User: The target is a bacterial DUF86 domain-containing protein.

Target sequence: MIDKEFLKEKLNLITRDLERLKIFYDFTISQIAEDFIKYAALKNILMEIIGRAIDINEHLISELARPDMEAPKTYRDTFLLLADLNVLQRDFAEEISKSAGFRNAIVHEYNNLDKSIIYKTVGDAINQYAKYCNYILKFILKTS

Starting minibinder sequence: MKYTLEEIKAMIDEIKARADRVNDPAEIKALQLELDGYIDQLYDMIDNSEGNVDEQYDLISMALDLTVFFLKKLLQ

Folding the sequences together gives this model.
Amino acid sequence: MIDKEFLKEKLNLITRDLERLKIFYDFTISQIAEDFIKYAALKNILMEIIGRAIDINEHLISELARPDMEAPKTYRDTFLLLADLNVLQRDFAEEISKSAGFRNAIVHEYNNLDKSIIYKTVGDAINQYAKYCNYILKFILKTS
Amino acid sequence: MKYTLEEIKAMIDEIKARADRVNDPAEIKALQLELDGYIDQLYDMIDNSEGNVDEQYDLISMALDLTVFFLKKLLQ
């Protein structure tokens, strides 16, 4: 049985973390990279967002997986299995599964404009995980 | 559908002005799709060096704020 309260709680927590990411628009990449507190905070917020999405993925896989489906071996696999289960669109699942690998290597491109690097890193995370939340919410409402 | 930067700004500003009053879930989802299209076009303009990069990033930030605001409404 799908635990809708669990899913809604995780979606609310992701949404709060997406709002928190906006504070990093106030800083340059150099300011974040040179301040271990800012860098740790950015990394932690991204890791929490991804971790909560994986918790949702694993709950849905546990409740919806057919006997012929293999268990996921990686975090990427959990997003792709949600596409197999028709919770996520295939193209989106492939796109967001790549972001599950970013949480340990956030700031490698210091040579570009600092503002553009922050907007792209933070903006991509907000865009993808807001879309993810909308897919999960659509699925919850459809099964109501 | 391709809009000018000024048109995108006006559309985002209009959505922002009425966001608090939009409560119908179908309308919220339609607005999130519009915002997604504007975000995609703004990034495309930046990638093609078309126009004022600082204004384009400011508009992306505003559109993302609205996207998350509407997500919060749907979750309430």
């Amino acid at each position: 049985m799908i635990d809708k309260e669990f899913l809604k709680e995780k979606l609310n927590l992701i949404t709060r973390d997406l709002e928190r990411l906006k504070i990093f628009y106030d800083f340059t990449i150099s300011q974040i990279a040179e301040d271990f507190i800012k860098y740790a905070a950015l990394k932690n917020i991204l890791m929490e967002i991804i971790g909560r999405a994986i918790d949702i993925n694993e709950h849905l896989i546990s409740e919806l997986a057919r006997p012929d489906m293999e268990a996921p071996k990686t975090y990427r696999d959990t997003f792709l299995l949600l596409a197999d289960l028709n919770v996520l669109q295939r193209d989106f699942a492939e796109e967001i599964s790549k972001s599950a690998g970013f949480r340990n290597a956030i700031v490698h491109e210091y040579n570009n404009l600092d503002k553009s690097i922050i907007y792209k890193t933070v903006g991509d995370a907000i865009n993808q995980y807001a879309k993810y939340c909308n897919y999960i919410l659509k699925f919850i409402l459809k099964t109501s | 559908m391709k809009y000018t930067l000024e048109e995108i700004k006006a559309m985002i500003d209009e959505i922002k002005a009425r966001a608090d009053r939009v409560n119908d879930p179908a309308e919220i989802k339609a607005l999130q799709l519009e915002l997604d299209g504007y975000i995609d076009q703004l990034y495309d303009m930046i990638d093609n060096s078309e126009g004022n990069v600082d204004e384009q990033y400011d508009l992306i930030s505003m559109a993302l704020d609205l996207t998350v605001f509407f997500l919060k409404k749907l979750l309430q």

Expert: All structures and binding outcomes discussed here come from computational prediction, not from measurement.

User: The first candidate applies I39L/Y57M/L71Y/Q76I to the starting binder. How does it fare?

Expert: The combination is predicted to weaken binding, so the starting design remains the reference. There, binder L71 rests against target T15 and C133, and binder Y57 against target S116 and Y119, while binder I39 and Q76 only graze the surface. The candidate cannot be placed reliably on the target. Tyrosine may be too bulky at position 71, but no substitution can be blamed individually.

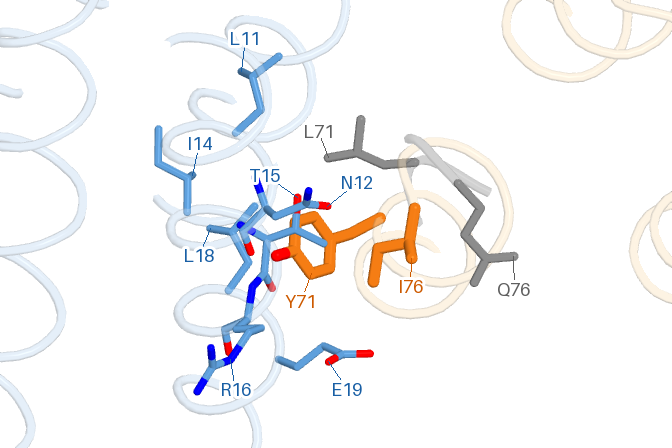
L71Y and Q76I overlaid on the reference pose near target L11, N12, T15 and E19, with old side chains gray, new ones orange and target residues blue. The close-ups each come from a single predicted structure, whose polar contacts are dashed; only those that persist from model to model count as bonds in the text.

User: What does Q76E do?

Expert: It is predicted to be neutral and is not kept. Glutamine and glutamate alike only brush target K8 from the binder's C-terminus. Opposite charges could attract, but a chain end may be too mobile to hold a salt bridge.

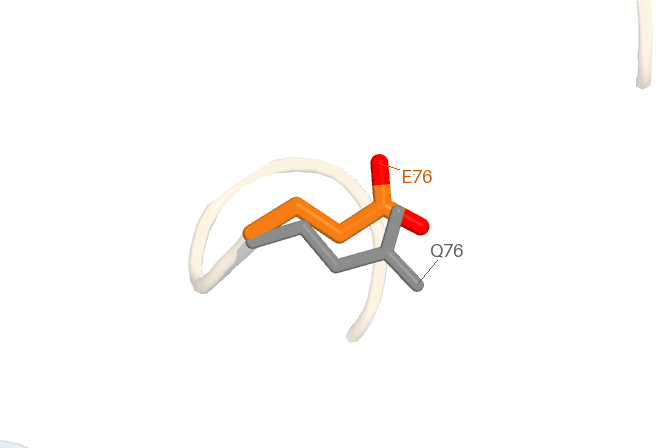
Q76E, with no target residue near enough to be drawn.

User: How about L33A/E34M/Y43F/Y57F?

Expert: This set is predicted to be strongly deleterious and is discarded. In the reference, binder L33 and E34 in helix 2 make no lasting target contact, Y43 skims the surface around target K120, and binder Y57 meets target S116 and Y119. No dependable binding mode emerges for the candidate, and the contacts do not explain so large a loss.

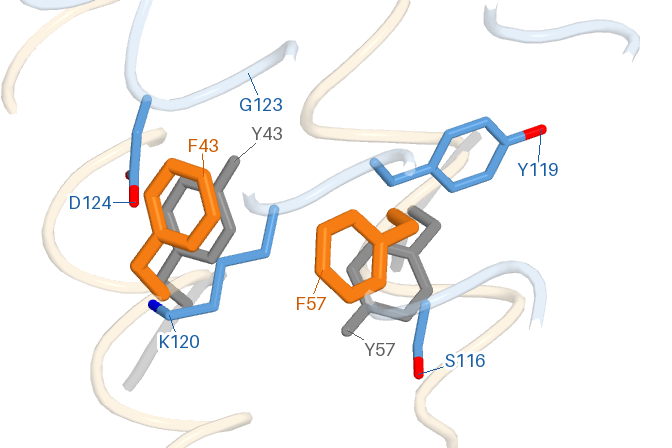
Y57F and Y43F beside target S116, Y119, K120, G123 and D124.

User: And L33D/D36Y/I39V, all in helix 2?

Expert: Together they are predicted to strengthen binding, and this candidate becomes the reference. Binder D36 forms a salt bridge with target K131. The tyrosine replacing it lies against target A130 and K131 and hydrogen-bonds to the K131 backbone and to N134. Binder position 33 still has no steady partner, position 39 still only grazes target N127, and binder D65 loses its salt bridge to target K22. Offering both a broad ring and a hydroxyl, Y36 is a plausible contributor, but its effect is not isolated.

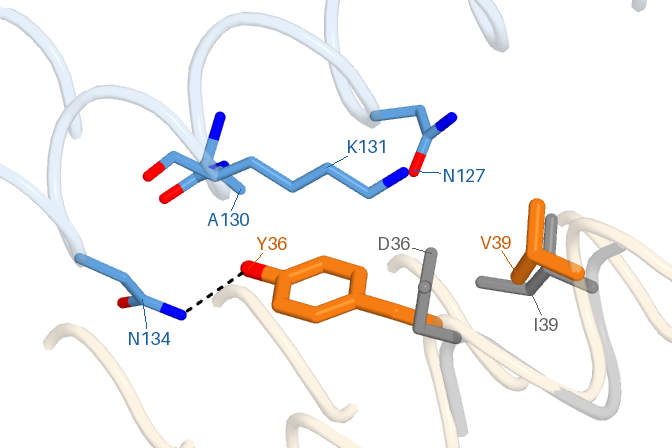
D36Y and I39V with target N127, A130, K131 and N134.

User: What happens with L75Q?

Expert: It is predicted to weaken binding sharply, so leucine stays. At the end of helix 3, binder L75 nestles among target L11, N12 and L137. With glutamine, the binder has no well-defined placement. The side chains are similar in size, which suggests that a polar amide is a poor partner for the target's leucines.

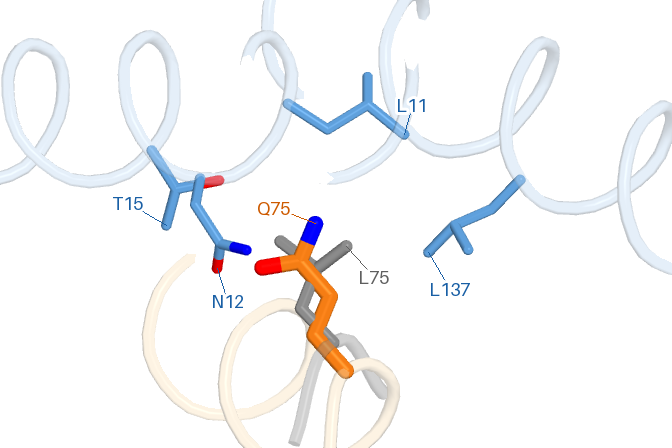
L75Q overlaid on the reference pose, with target L11, N12, T15 and L137.

User: What is the prediction for K29F?

Expert: This substitution is predicted to be beneficial and joins the reference. Binder K29, in helix 2, has no stable contact with the target, whereas phenylalanine lies against target N134, K138 and L141. The ring probably extends the interface by covering the leucine and the nonpolar stem of the lysine. Elsewhere, binder Y43 settles against target K120, and binder D65 regains its salt bridge with target K22.

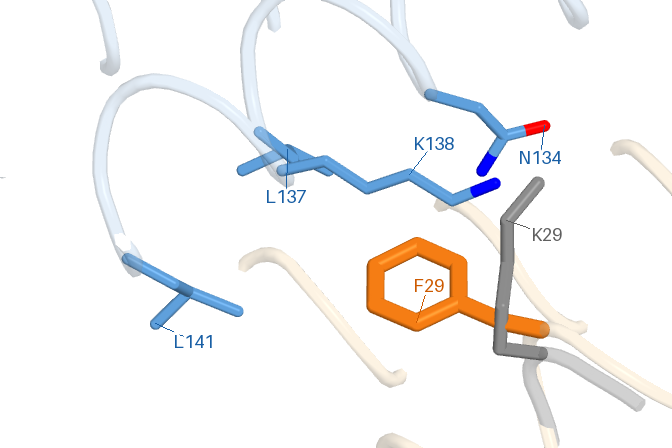
K29F with target N134, L137, K138 and L141.

User: What about F29K/Q32L/L75N?

Expert: It is predicted to be highly deleterious, leaving the reference unchanged. The candidate removes the new ring, the amide through which binder Q32 hydrogen-bonds to target N134, and the leucine facing target L11 and L137. No reliable complex results. The polar residue at 75 recalls L75Q, although any of these substitutions could contribute.

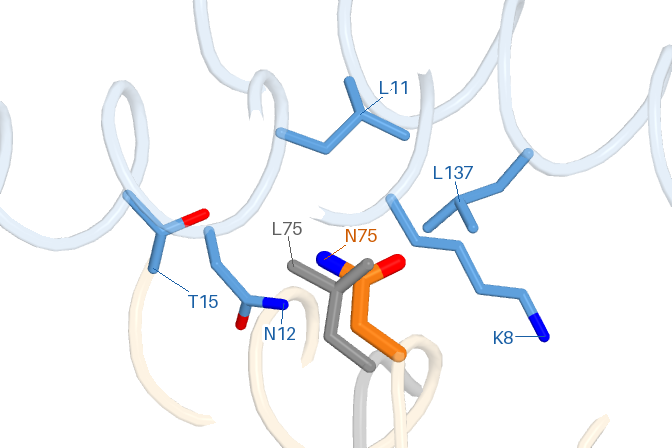
L75N overlaid on the reference pose, with target K8, L11, N12, T15 and L137.

User: How does L64V compare with the reference?

Expert: Binding is predicted to weaken greatly, and valine is rejected. From the middle of helix 3, binder L64 reaches target G123, I126 and N127, while valine retains only I126. Binder Y57 also loses target S116, though binder V39 gains target N127. Valine is shorter and branches next to the backbone, so it probably fills this space poorly and suits the helix less well.

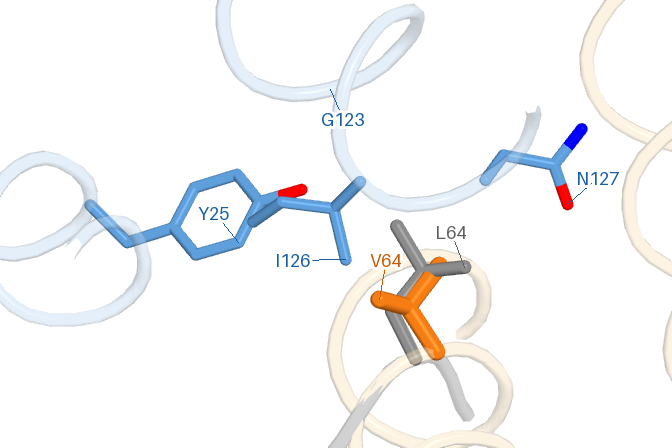
L64V with target Y25, G123, I126 and N127.

User: And L71A, further along that helix?

Expert: This too is predicted to be strongly deleterious, so L71 is retained. The leucine sits against target T15 and C133, whereas alanine hardly reaches target T15 and L137. Binder Q32 and Y36 also lose their hydrogen bonds to target N134. Removing nonpolar bulk here seems to leave a gap and disturb how the neighboring helix sits.

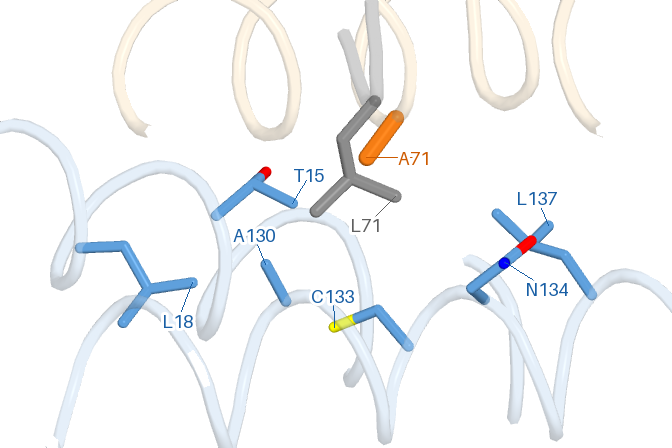
L71A with target T15, L18, A130, C133, N134 and L137.

User: What comes of Y43M/L64M/L75Y?

Expert: The set is predicted to weaken binding severely and is dropped. It replaces the binder's tyrosine against target K120, its leucine against target G123, I126 and N127, and its leucine against target L11, N12 and L137. The candidate's placement is too uncertain to show new contacts. The replacements are largely nonpolar, hinting that shape matters too, but their effects cannot be separated.

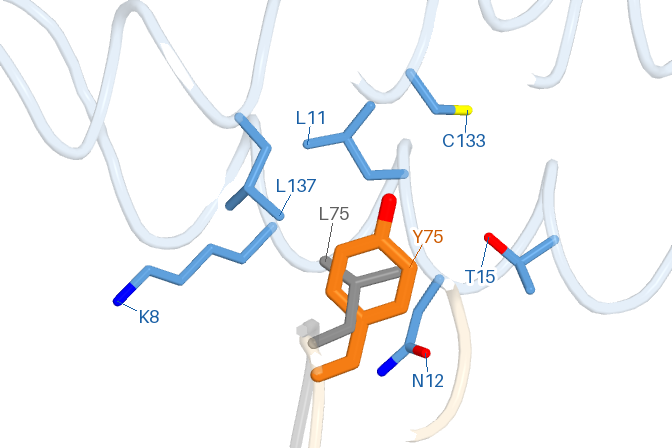
L75Y with target K8, L11, N12, T15, C133 and L137.

User: What does D40P do in helix 2?

Expert: Its predicted effect is neutral, and the reference stands. Binder D40 has a salt bridge with target K131, while proline merely brushes target N127. Binder Y36 rearranges, giving up target A130 and its hydrogen bonds to K131 and N134 for hydrogen bonds to target E95 and N127. These may offset the lost salt bridge, though the contacts do not explain why a residue that usually disrupts helices is tolerated.

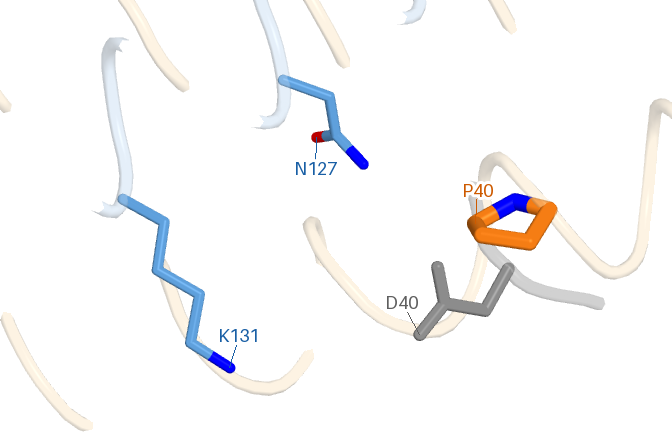
D40P with target N127 and K131.

User: And D40K at the same position?

Expert: Lysine is predicted to strengthen binding and is carried forward. Reversing the charge exchanges the salt bridge with target K131 for one with target E95. Binder Y36 again turns toward target E95 and N127, and binder V39 now rests on N127. Since a similar Y36 shift accompanies the neutral proline, the new charge pair is the likelier source of the gain.

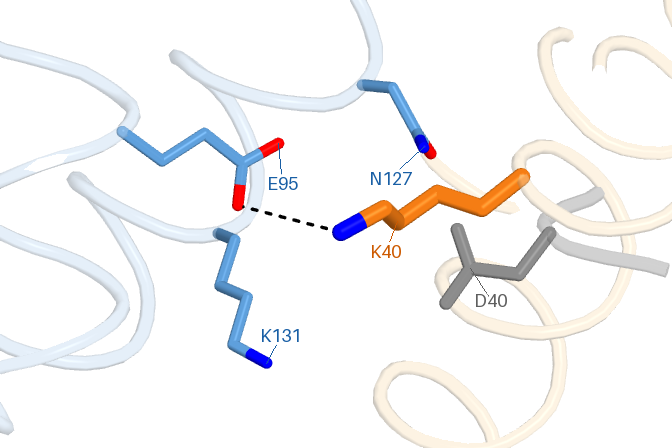
D40K with target E95, N127 and K131.

User: How does Y57R/M62D/D65S/V68I fare in helix 3?

Expert: The combination is predicted to be beneficial and becomes the reference. Where binder V68 contacts only target E19, the larger isoleucine reaches L18, E19, K22 and I126. Binder S65 holds target K22 with a hydrogen bond in place of the salt bridge. Binder R57 keeps target Y119 but loses K115 and S116, and position 62 has no steady partner either way. Nearby, binder I60, S61 and L64 gain contacts with target Y25, D26 and K22, respectively. The helix appears to fit more snugly, but the credit belongs to the whole set.

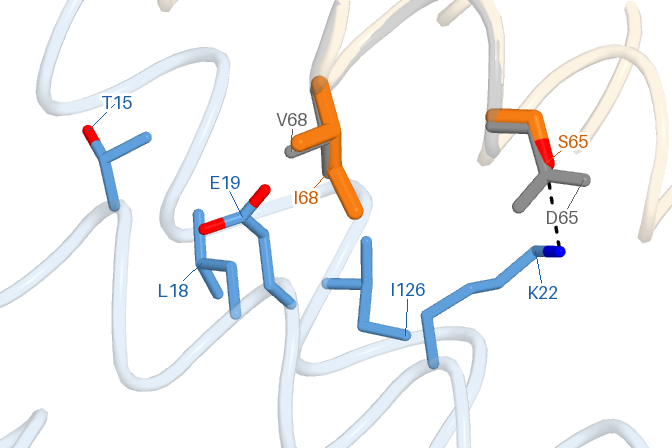
V68I and D65S with target T15, L18, E19, K22 and I126.

User: What is expected of L64D?

Expert: It is predicted to be deleterious and is not adopted. Binder L64 now touches target K22, Y25, I126 and N127. Aspartate keeps K22 and I126 and hydrogen-bonds to Y25, but loses N127. New polar links appear, including a salt bridge from binder D47 to target K120, while binder I60 and Y36 part from target Y25 and F92, respectively. Aspartate branches at the same carbon as leucine, unlike valine, so it may preserve some of the fit while paying for a partly buried charge.

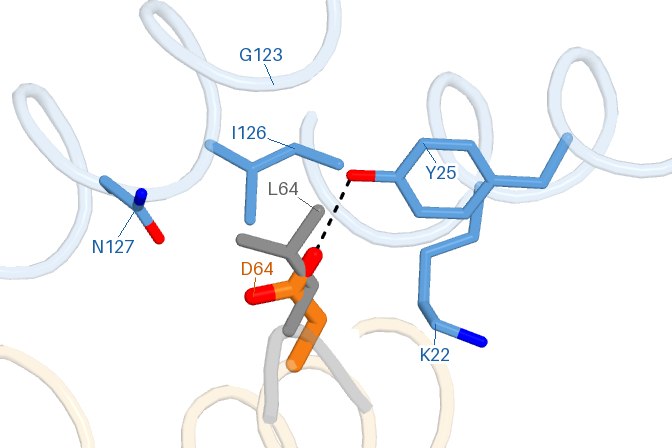
L64D with target K22, Y25, G123, I126 and N127.

User: What about K72R?

Expert: Predicted binding is essentially unchanged, so lysine stays. Either side chain extends from helix 3 to lie against target E19 and form a salt bridge with it. Arginine also reaches target T15, without evident benefit, which suggests that either positive residue serves.

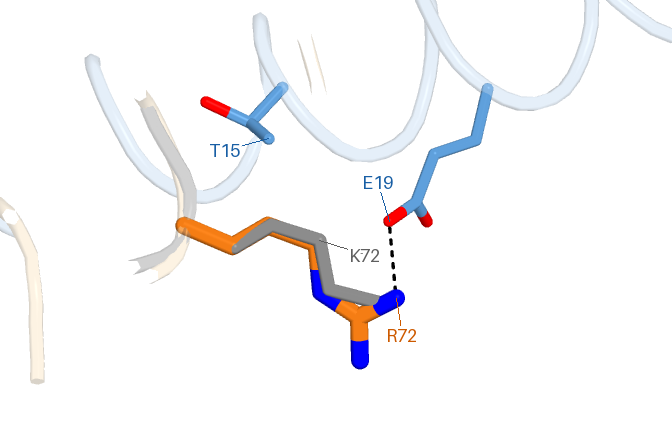
K72R with target T15 and E19.

User: How does Y43E turn out?

Expert: It is predicted to be neutral, and the reference keeps tyrosine. Binder Y43, in helix 2, lies on target K120 and G123 and hydrogen-bonds to the backbone of target Y119. Glutamate instead forms a salt bridge with K120 but sits near the negative target D124, and binder Y36 loses contact with target F92. The new attraction may roughly balance the repulsion and lost packing.

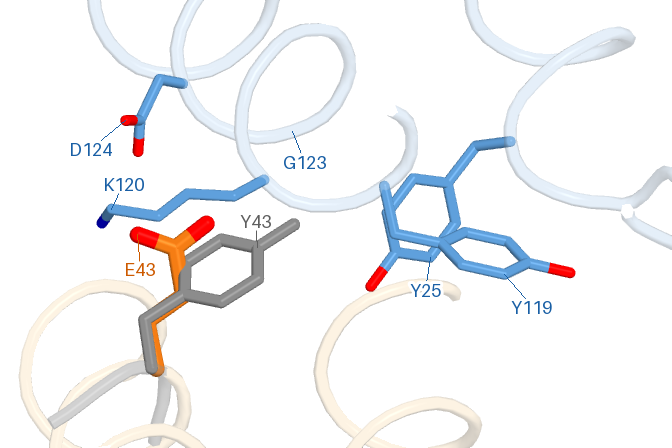
Y43E with target Y25, Y119, K120, G123 and D124.

User: And S65N?

Expert: The prediction is again neutral, so serine remains. Both small polar side chains hydrogen-bond from helix 3 to target K22, which may explain the tie. Binder S61 loses a backbone hydrogen bond to target K22 and its bond to target D26, while binder D47 gains a salt bridge with target K120.

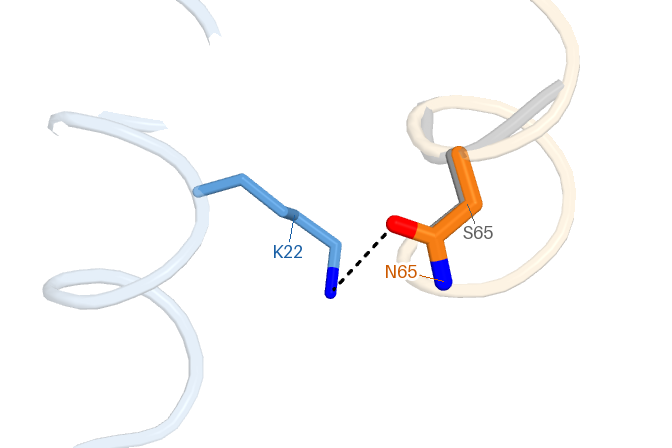
S65N with target K22.

User: Which design is best overall?

Expert: It is the reference carrying K29F/L33D/D36Y/I39V/D40K/Y57R/M62D/D65S/V68I. It is predicted to bind far better than the starting design, and its interface is modelled with confidence.

Final sequence: MKYTLEEIKAMIDEIKARADRVNDPAEIFALQDELYGYVKQLYDMIDNSEGNVDEQRDLISDALSLTIFFLKKLLQ

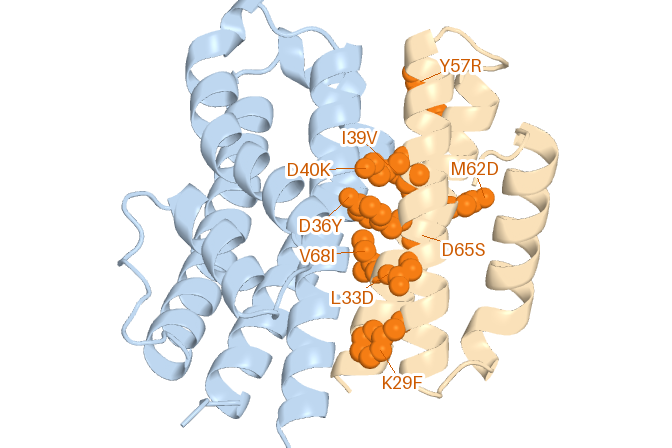
The whole final complex, with the target pale blue, the binder pale orange and side chains that differ from the start as orange spheres.

User: What does this target want from a binder?

Expert: The predictions favor a nonpolar ridge along binder helix 3. L64 and I68 meet target K22 and I126, binder L71 meets target T15, A130 and C133, and binder L74 and L75 cover target L137, with L75 also reaching target L11. Single substitutions support leucine at 64, 71 and 75, whereas isoleucine at 68 is supported only as part of a set.

On helix 2, they favor an aromatic ring at 29 against target K138 and L141, and a positive residue at 40 facing target E95. Binder Y36 spans target F92, E95, N127 and K131, and binder Q32 hydrogen-bonds to target N134, though neither is tested alone.

Other binder positions appear more forgiving: serine or asparagine at 65 for target K22, lysine or arginine at 72 for target E19, and tyrosine or glutamate at 43 for target K120. The changes to avoid, by these predictions, are shortening the leucines at 64 and 71, or placing a charge at 64 or a polar side chain at 75. Tyrosine at 71 or 75 is also suspect, although it appears only alongside other substitutions.